# Mutating a minibinder against a bacterial protein-glutamate O-methyltransferase

The surface this binder covers is a mixed stretch of helices, strands and loops on a bacterial protein-glutamate O-methyltransferase. It is rich in arginine and lysine, with acidic and nonpolar side chains among them.

Target sequence: MALDFGISPAAYDYISEVVYKNSRIYLGATKQQLVSSRLAHRPKAVGVKSFDQYCDYLHTHKNSDEIEVLVDLIATNHTYFFREQPHFDALAAQLLPGLLRHVPAVRNGLRCWSAAASSGEEAFSLAISLSEFNRGQRRIDWHIYGTDISRRVLASARTAIYAAAKVKLPDAGLMARYFQKGSGPYEGQCRIKAALSSNVTFIQANLFQAAYPVPQPQHIIFCRNVLIYFDPPSQAQLIKRLYDALIPGGYLVIGISDSLHGIQHPFDNLGGGIFRRAN

Starting design, a 63-residue minibinder: SDVFSIEDLIKDEQFQEDARITLEMLDKINGDDDDDDLDDDDKELKRLLKEAMELLREVERKQ

In silico complex, binder last:
Amino acid sequence: MALDFGISPAAYDYISEVVYKNSRIYLGATKQQLVSSRLAHRPKAVGVKSFDQYCDYLHTHKNSDEIEVLVDLIATNHTYFFREQPHFDALAAQLLPGLLRHVPAVRNGLRCWSAAASSGEEAFSLAISLSEFNRGQRRIDWHIYGTDISRRVLASARTAIYAAAKVKLPDAGLMARYFQKGSGPYEGQCRIKAALSSNVTFIQANLFQAAYPVPQPQHIIFCRNVLIYFDPPSQAQLIKRLYDALIPGGYLVIGISDSLHGIQHPFDNLGGGIFRRAN
Amino acid sequence: SDVFSIEDLIKDEQFQEDARITLEMLDKINGDDDDDDLDDDDKELKRLLKEAMELLREVERKQ
């Protein structure tokens, strides 16, 4: 089947190389339709007529804003509040109680990392869960660090504004407790209340950069629905780095579609995408 | 407060900066096209942020 989607093999290979070098996202040999569709308007936007000419532009403008745009278009993926809800149930029922038992200092400074936070729904779902835990339990002082490679998606996350119709929450009362309703032109929108969002920090980061800009050690790392974009060597490297960033007794949570199968790692597998660093 | 308004948003300097960054990147992604490549959520966010920044410009012009 010779479906080229308007992109030559040479252009595809070059774009794939640029994407991998700047993000470690592995496109492989078969993502021509994705690349063509996500970058469809980029040749015209930089004043050229084809993907081959676009690649020439990228080559001669290696430090340009266009590399950031390219990566943003390829790397951006949608998420939603309380995605894969059993992980948030386990946070309250299993992870926080476990941390309180074997890392009691966590009460005075729990650090949680949303690695690939996107537009912030995961980080704020964690924040809601932690705040709800404090309503029914002894108080834990906590802070959430959200990172993503996209500056745009994080700036959007910092506004903390969402379409109310798309915010599905697991319990009645959470909307009123943690969100403001928009008025006037913002009718139909909602915004995370400042009392909650002040405990969430969003920082631009590449998961493969030399040093992470979040404090270490972390007690809980959510790195969900992102491993699927990396090749096996990059997955192995990332998992080792996340292990080293966790406190002994800390937890790594990955998405349902992610897997550590076939990766050599020292985590205890607790099932359901939940892993514990014992040592 | 349980309600926020566009007037509340434009008084917030951090919101102003985050809106500017978001709009700048959304414009770079779509260029001058009619938002054909943005999904519905991105289109709505772009519209709302543009409206806030337009009001801010109006308020500043009256000062």

All structures and binding outcomes here are computational estimates, and none has been measured. Each variant is compared with the template, the best design so far. Mutations are always in the binder, and the residues they contact belong to the target.

## 1. Positions 1 and 6

What happens with S to Q at position 1 and I to P at position 6? Predicted binding is essentially unchanged, so the starting design stays as the template. The binder's first residue gives up a backbone hydrogen bond to target Q180. In helix 1, proline rests against target P185 and Y186 just as isoleucine does, suggesting that a compact nonpolar side chain is enough there.

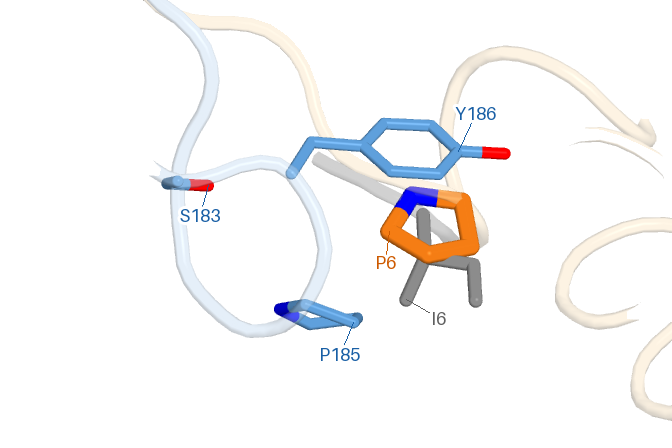
I to P at position 6 beside target S183, P185 and Y186, with the old side chain gray, the new one orange and target residues blue. Only one of the repeated predictions is pictured each time, with dashes for its possible hydrogen bonds; only those that persist from model to model count as bonds in the text.

## 2. Positions 3, 4 and 18

How does the design respond to V to K at position 3, F to W at position 4 and D to E at position 18? It ranks far lower, and the mutations are dropped. Position 3 remains peripheral, and glutamate at 18 keeps the salt bridge to target R158. In the opening loop, tryptophan preserves F4's hydrogen bonds but trades target Q189 and C190 for I161, while binder D2 loses its salt bridge to K193. The larger ring may fit poorly, though it is not tested alone.

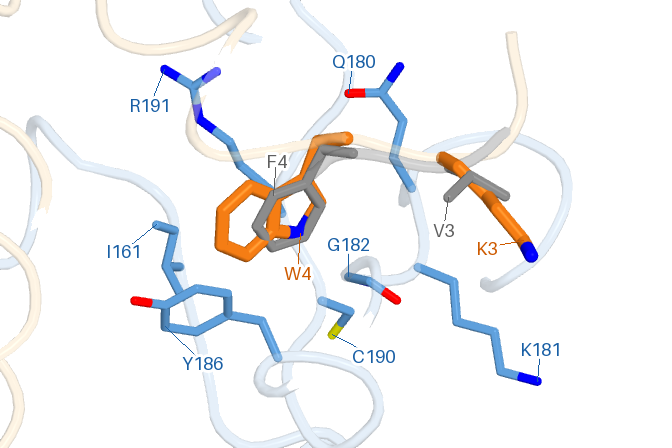
F to W at position 4 and V to K at position 3, with target I161, Q180, K181, G182, Y186, C190 and R191.

## 3. Positions 6 and 44

What comes of I to Y at position 6 and E to H at position 44? This variant underperforms badly in silico and is discarded. In helix 3, histidine gains a hydrogen bond to target Q189. Tyrosine, however, leaves P185 for I161, and binder I21 and T22 lose their contacts with A155 and S156. Perhaps the bulky ring shifts how the binder sits.

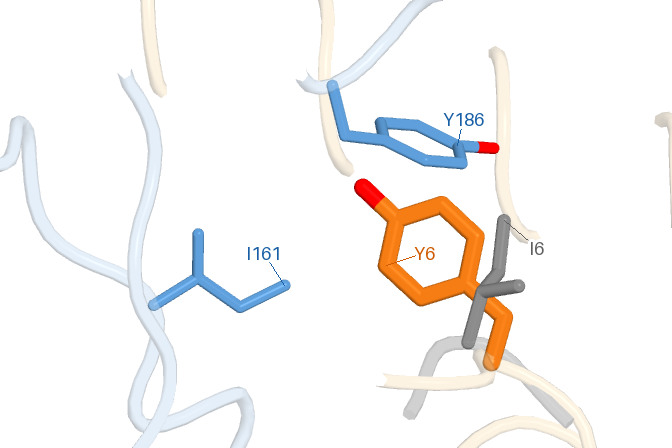
I to Y at position 6 near target I161 and Y186, with the old binder laid onto the new pose.

## 4. Positions 3 and 18

Where do V to E at position 3 and D to I at position 18 take us? Predicted binding is improved, and this variant becomes the template. Position 3 still only brushes the target. In helix 2, isoleucine gives up aspartate's salt bridge to target R158 but lies against both R158 and T159, while binder T22 and M25 gain contact with A155 and R151. Arginine has a long hydrocarbon stem, so nonpolar packing may repay the lost charge pair.

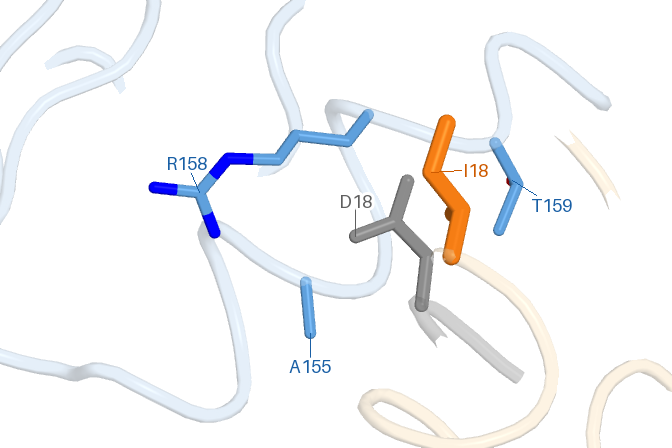
D to I at position 18, with target A155, R158 and T159.

## 5. Positions 4, 15 and 22

What about F to L at position 4, F to Y at position 15 and T to E at position 22? The variant ranks far worse, and the template stands. No reliable bound arrangement emerges, so there are no new contacts to read. In the template, F4 nestles among target residues including Y186 and R191, F15 meets I161, and T22 hydrogen-bonds to the backbone of A155. Disturbing any of these could be responsible.

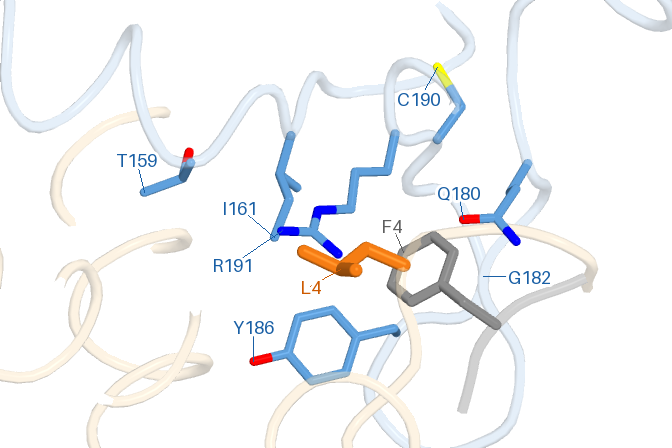
F to L at position 4, laid onto the earlier design's pose, with target T159, I161, Q180, G182, Y186, C190 and R191.

## 6. Positions 25 and 28

How do M to E at position 25 and K to R at position 28, both in helix 2, affect the ranking? The variant outperforms the template in silico and replaces it. Glutamate keeps methionine's contacts with target R151 and R152, reaches A155 and adds a salt bridge to R151. At 28, the salt bridge moves from target E68 to D65, although arginine also brings positive charge near R151. An acid facing the target's paired arginines is a plausible source of the gain.

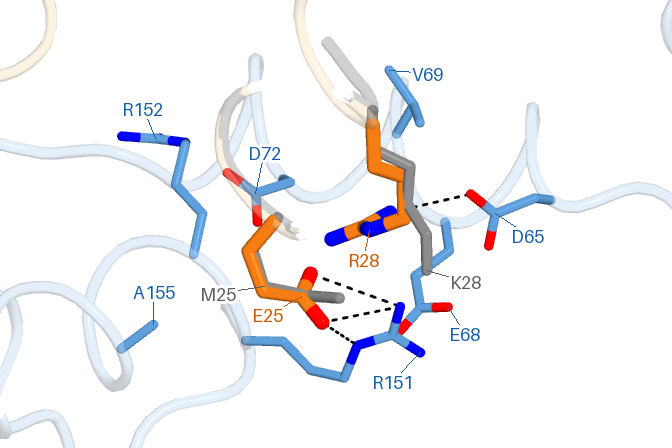
K to R at position 28 and M to E at position 25, with target D65, E68, V69, D72, R151, R152 and A155.

## 7. Positions 26 and 45

What follows from L to M at position 26 and L to H at position 45? The ranking hardly moves, and neither mutation is kept. Methionine in helix 2 largely withdraws from target R152, while histidine in helix 3 holds T159 but lets go of S156. New backbone hydrogen bonds from binder R28 and I29 to target R42 and H41 may offset these losses.

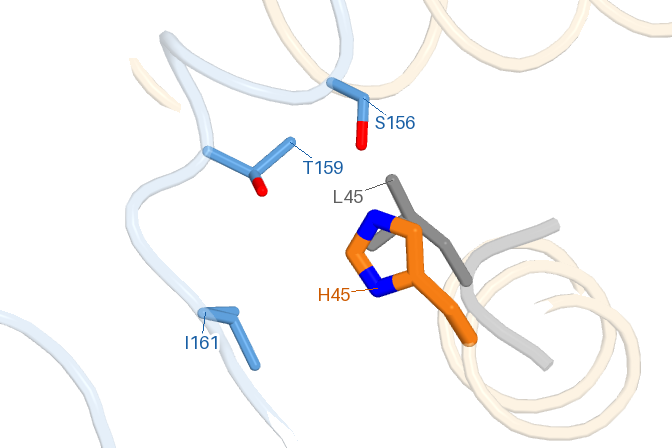
L to H at position 45, with target S156, T159 and I161.

## 8. Positions 4, 18 and 28

Now take F to E at position 4, I to Y at position 18 and R to F at position 28: what is the result? Predicted binding is sharply reduced, and all are discarded. The complex is too uncertain to show contacts. The mutations put a charge where F4's ring sits, enlarge the side chain facing target R158 and T159, and remove the charge that pairs with D65. Their separate costs are unknown.

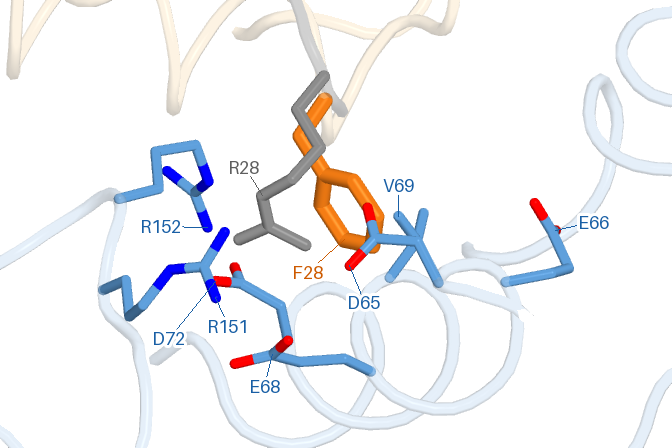
R to F at position 28, laid onto the earlier design's pose, with target D65, E66, E68, V69, D72, R151 and R152.

## 9. Positions 28, 42 and 51

How does the binder fare with R to S at position 28, D to Q at position 42 and E to Y at position 51? It ranks lower, so the template is retained. Serine loses arginine's contacts, including the salt bridge to target D65. In helix 3, neutral glutamine gives up aspartate's salt bridge to R152, while tyrosine stays against P185. Either lost charge pair could contribute, as could binder E25 slipping off R152.

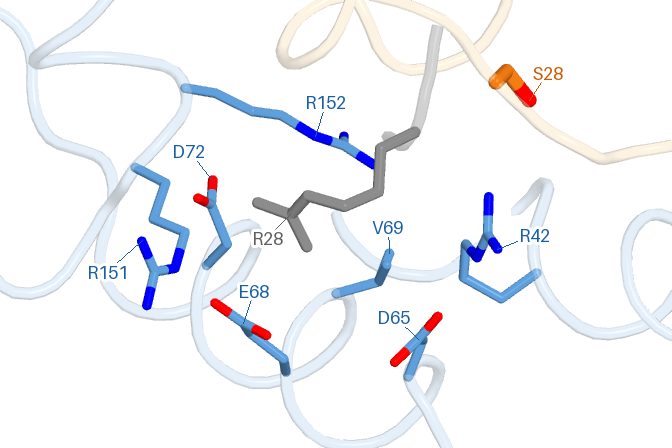
R to S at position 28, with target R42, D65, E68, V69, D72, R151 and R152.

## 10. Positions 16, 37 and 51

What is the effect of Q to R at position 16, D to G at position 37 and E to M at position 51? The variant ranks higher and is carried forward as the template. Position 16 has no lasting target contact either way. Glycine in the acidic loop gives up contact with target H41 and a salt bridge to R42, while binder I29 gains a backbone hydrogen bond to H41. Methionine may suit nonpolar P185 better than glutamate does, but the contacts do not clearly explain the gain.

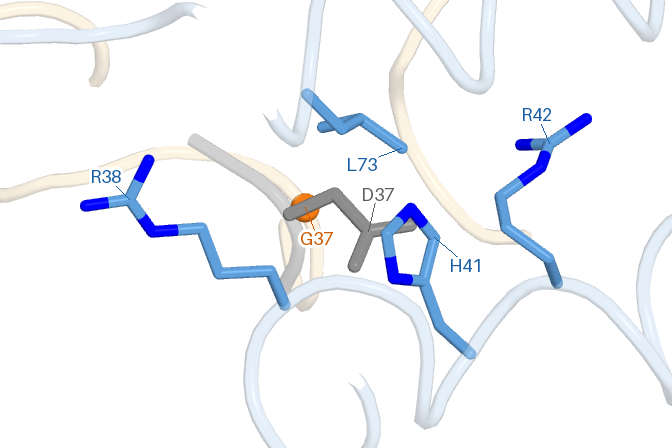
D to G at position 37, with target R38, H41, R42 and L73.

## 11. Positions 2, 33 and 49

What do D to R at position 2, D to A at position 33 and L to F at position 49 produce? Predicted binding is reduced, and the template stays. Both loop aspartates lose salt bridges, D2 to target K193 and D33 to K44. Phenylalanine in helix 3 newly reaches T159 and I161, but binder F15 loses I161. The added packing apparently fails to make up for the losses.

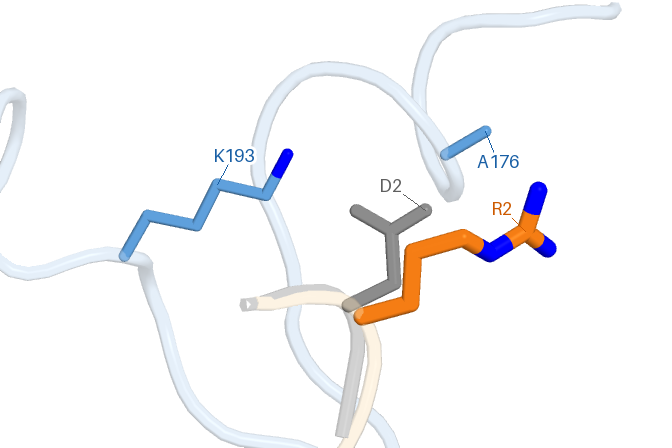
D to R at position 2, with target A176 and K193.

## 12. Positions 22 and 29

Within helix 2, what happens with T to I at position 22 and I to M at position 29? The variant ranks much worse and is set aside. Methionine keeps isoleucine's partners, target H41, V69, D72, L73 and R152. At 22, isoleucine has no hydroxyl, and both the hydrogen bond to A155's backbone and the contact with T159 disappear. That makes position 22 the likelier cause, although binder R28 also loses the salt bridge it makes with D72 in this template.

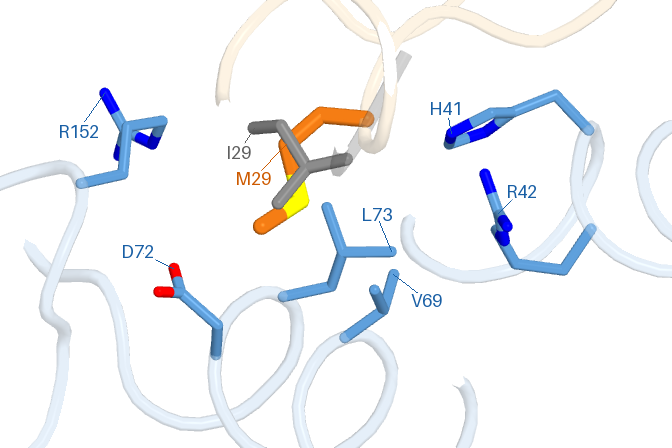
I to M at position 29, with target H41, R42, V69, D72, L73 and R152.

## 13. Positions 28, 30 and 45

How do R to S at position 28, N to T at position 30 and L to M at position 45 play out? The variant ranks about level with the template, which is kept. Threonine in the loop preserves the backbone hydrogen bond to target R42, and methionine retains T159 but not S156. Serine loses the salt bridge to D72 but also removes a positive charge near R151. R28 thus looks dispensable here, hinting that variant 9 suffers from its other mutations.

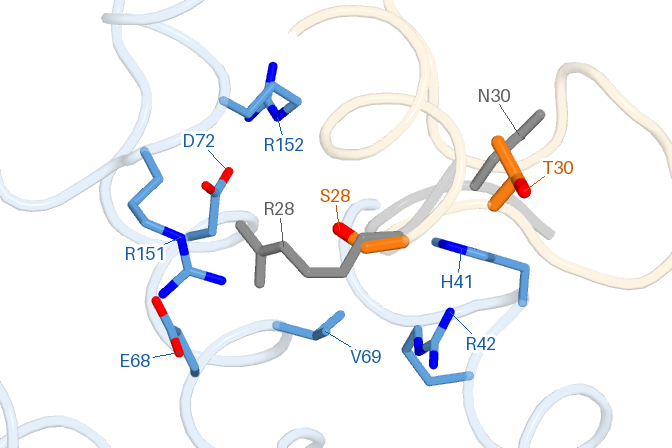
R to S at position 28 and N to T at position 30, with target H41, R42, E68, V69, D72, R151 and R152.

## 14. Positions 15, 36 and 52

What of F to V at position 15, D to E at position 36 and A to V at position 52? This combination underperforms in silico and is not adopted. Position 36 still meets target H41, and position 52 still only grazes Y186. In helix 2, phenylalanine spans target I161 and R191, whereas the shorter valine scarcely reaches R191. That lost packing probably accounts for the decline.

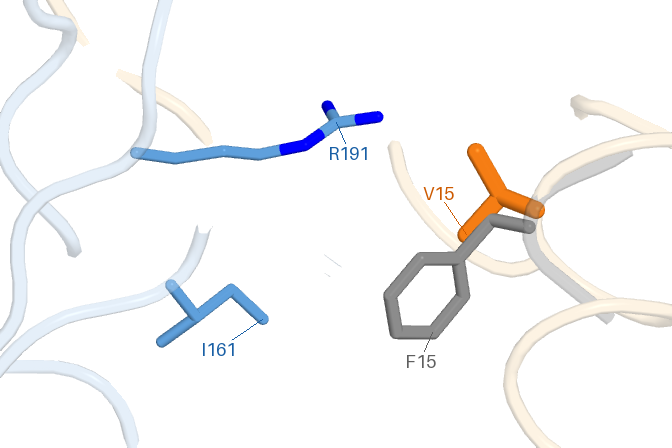
F to V at position 15, with target I161 and R191.

## 15. Positions 30 and 36

In the acidic loop, what results from N to D at position 30 and D to L at position 36? Predicted binding is about the same, and the template remains. Position 30 loses its backbone hydrogen bond to target R42, and leucine at 36 makes only slight contact with H41. These particular contacts seem to contribute little.

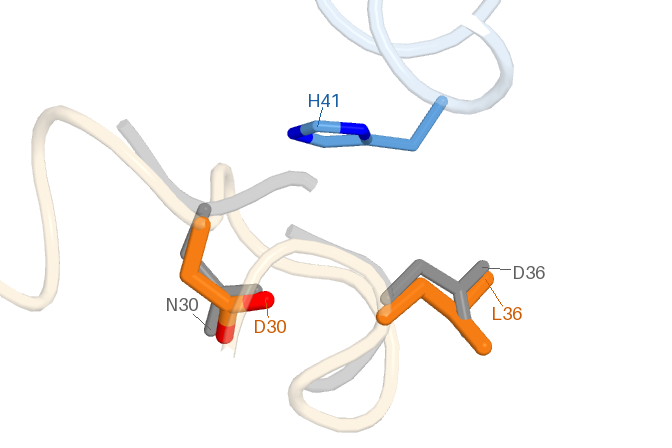
N to D at position 30 and D to L at position 36, with target H41.

## 16. Positions 9 and 15

Where does the design land with L to I at position 9 and F to M at position 15? It ranks lower, so neither mutation is kept. Isoleucine in helix 1 holds target Y186 but loses R191, and methionine leaves I161 and R191 for T159. Both mutations are nonpolar and both release R191, which suggests that shape matters here as well as hydrophobicity.

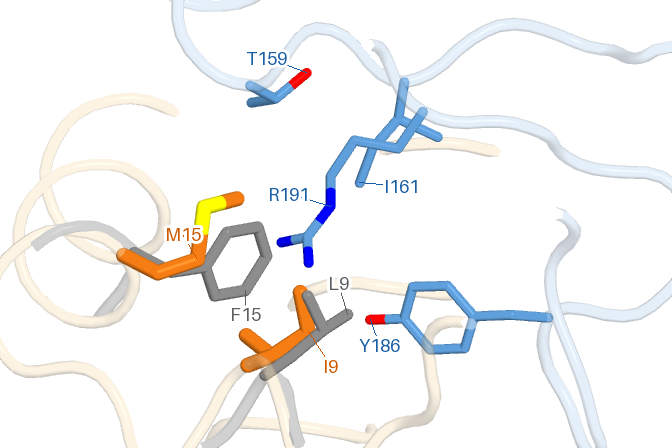
L to I at position 9 and F to M at position 15, with target T159, I161, Y186 and R191.

## What this target wants from a binder

The best design overall is variant 10, which ranks far higher than the start and has a confidently predicted interface. It carries E3 and I18 from variant 4, E25 and R28 from variant 6, and its own R16, G37 and M51.

Final sequence: SDEFSIEDLIKDEQFREIARITLEELDRINGDDDDDGLDDDDKELKRLLKMAMELLREVERKQ

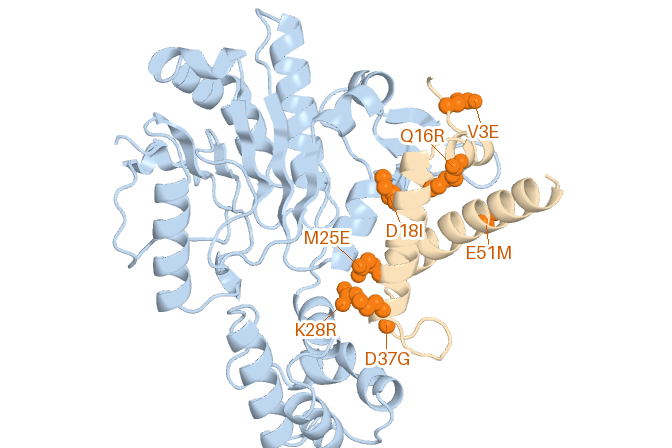
The final complex, with the target pale blue, the binder pale orange and side chains that differ from the start as orange spheres.

Because mutations always come in groups, advice on any single position is an inference. The predictions favor a nonpolar cluster around target I161, P185, Y186 and R191: phenylalanine at binder positions 4 and 15, leucine at 9, a compact side chain at 6 and perhaps methionine at 51. Along helix 2, they favor isoleucine at 18 against R158 and T159, and threonine at 22 to hydrogen-bond with A155's backbone. They also favor acids facing the target's basic residues, with binder E25 at R151, D42 at R152, D2 at K193 and D33 at K44.

Binder positions 1, 26, 28, 30, 36 and 45 appear more tolerant. The changes to avoid are replacing F4, F15 or T22, putting tyrosine at 6 or 18, and removing the acids at 2, 33 or 42, since every variant that does so ranks lower.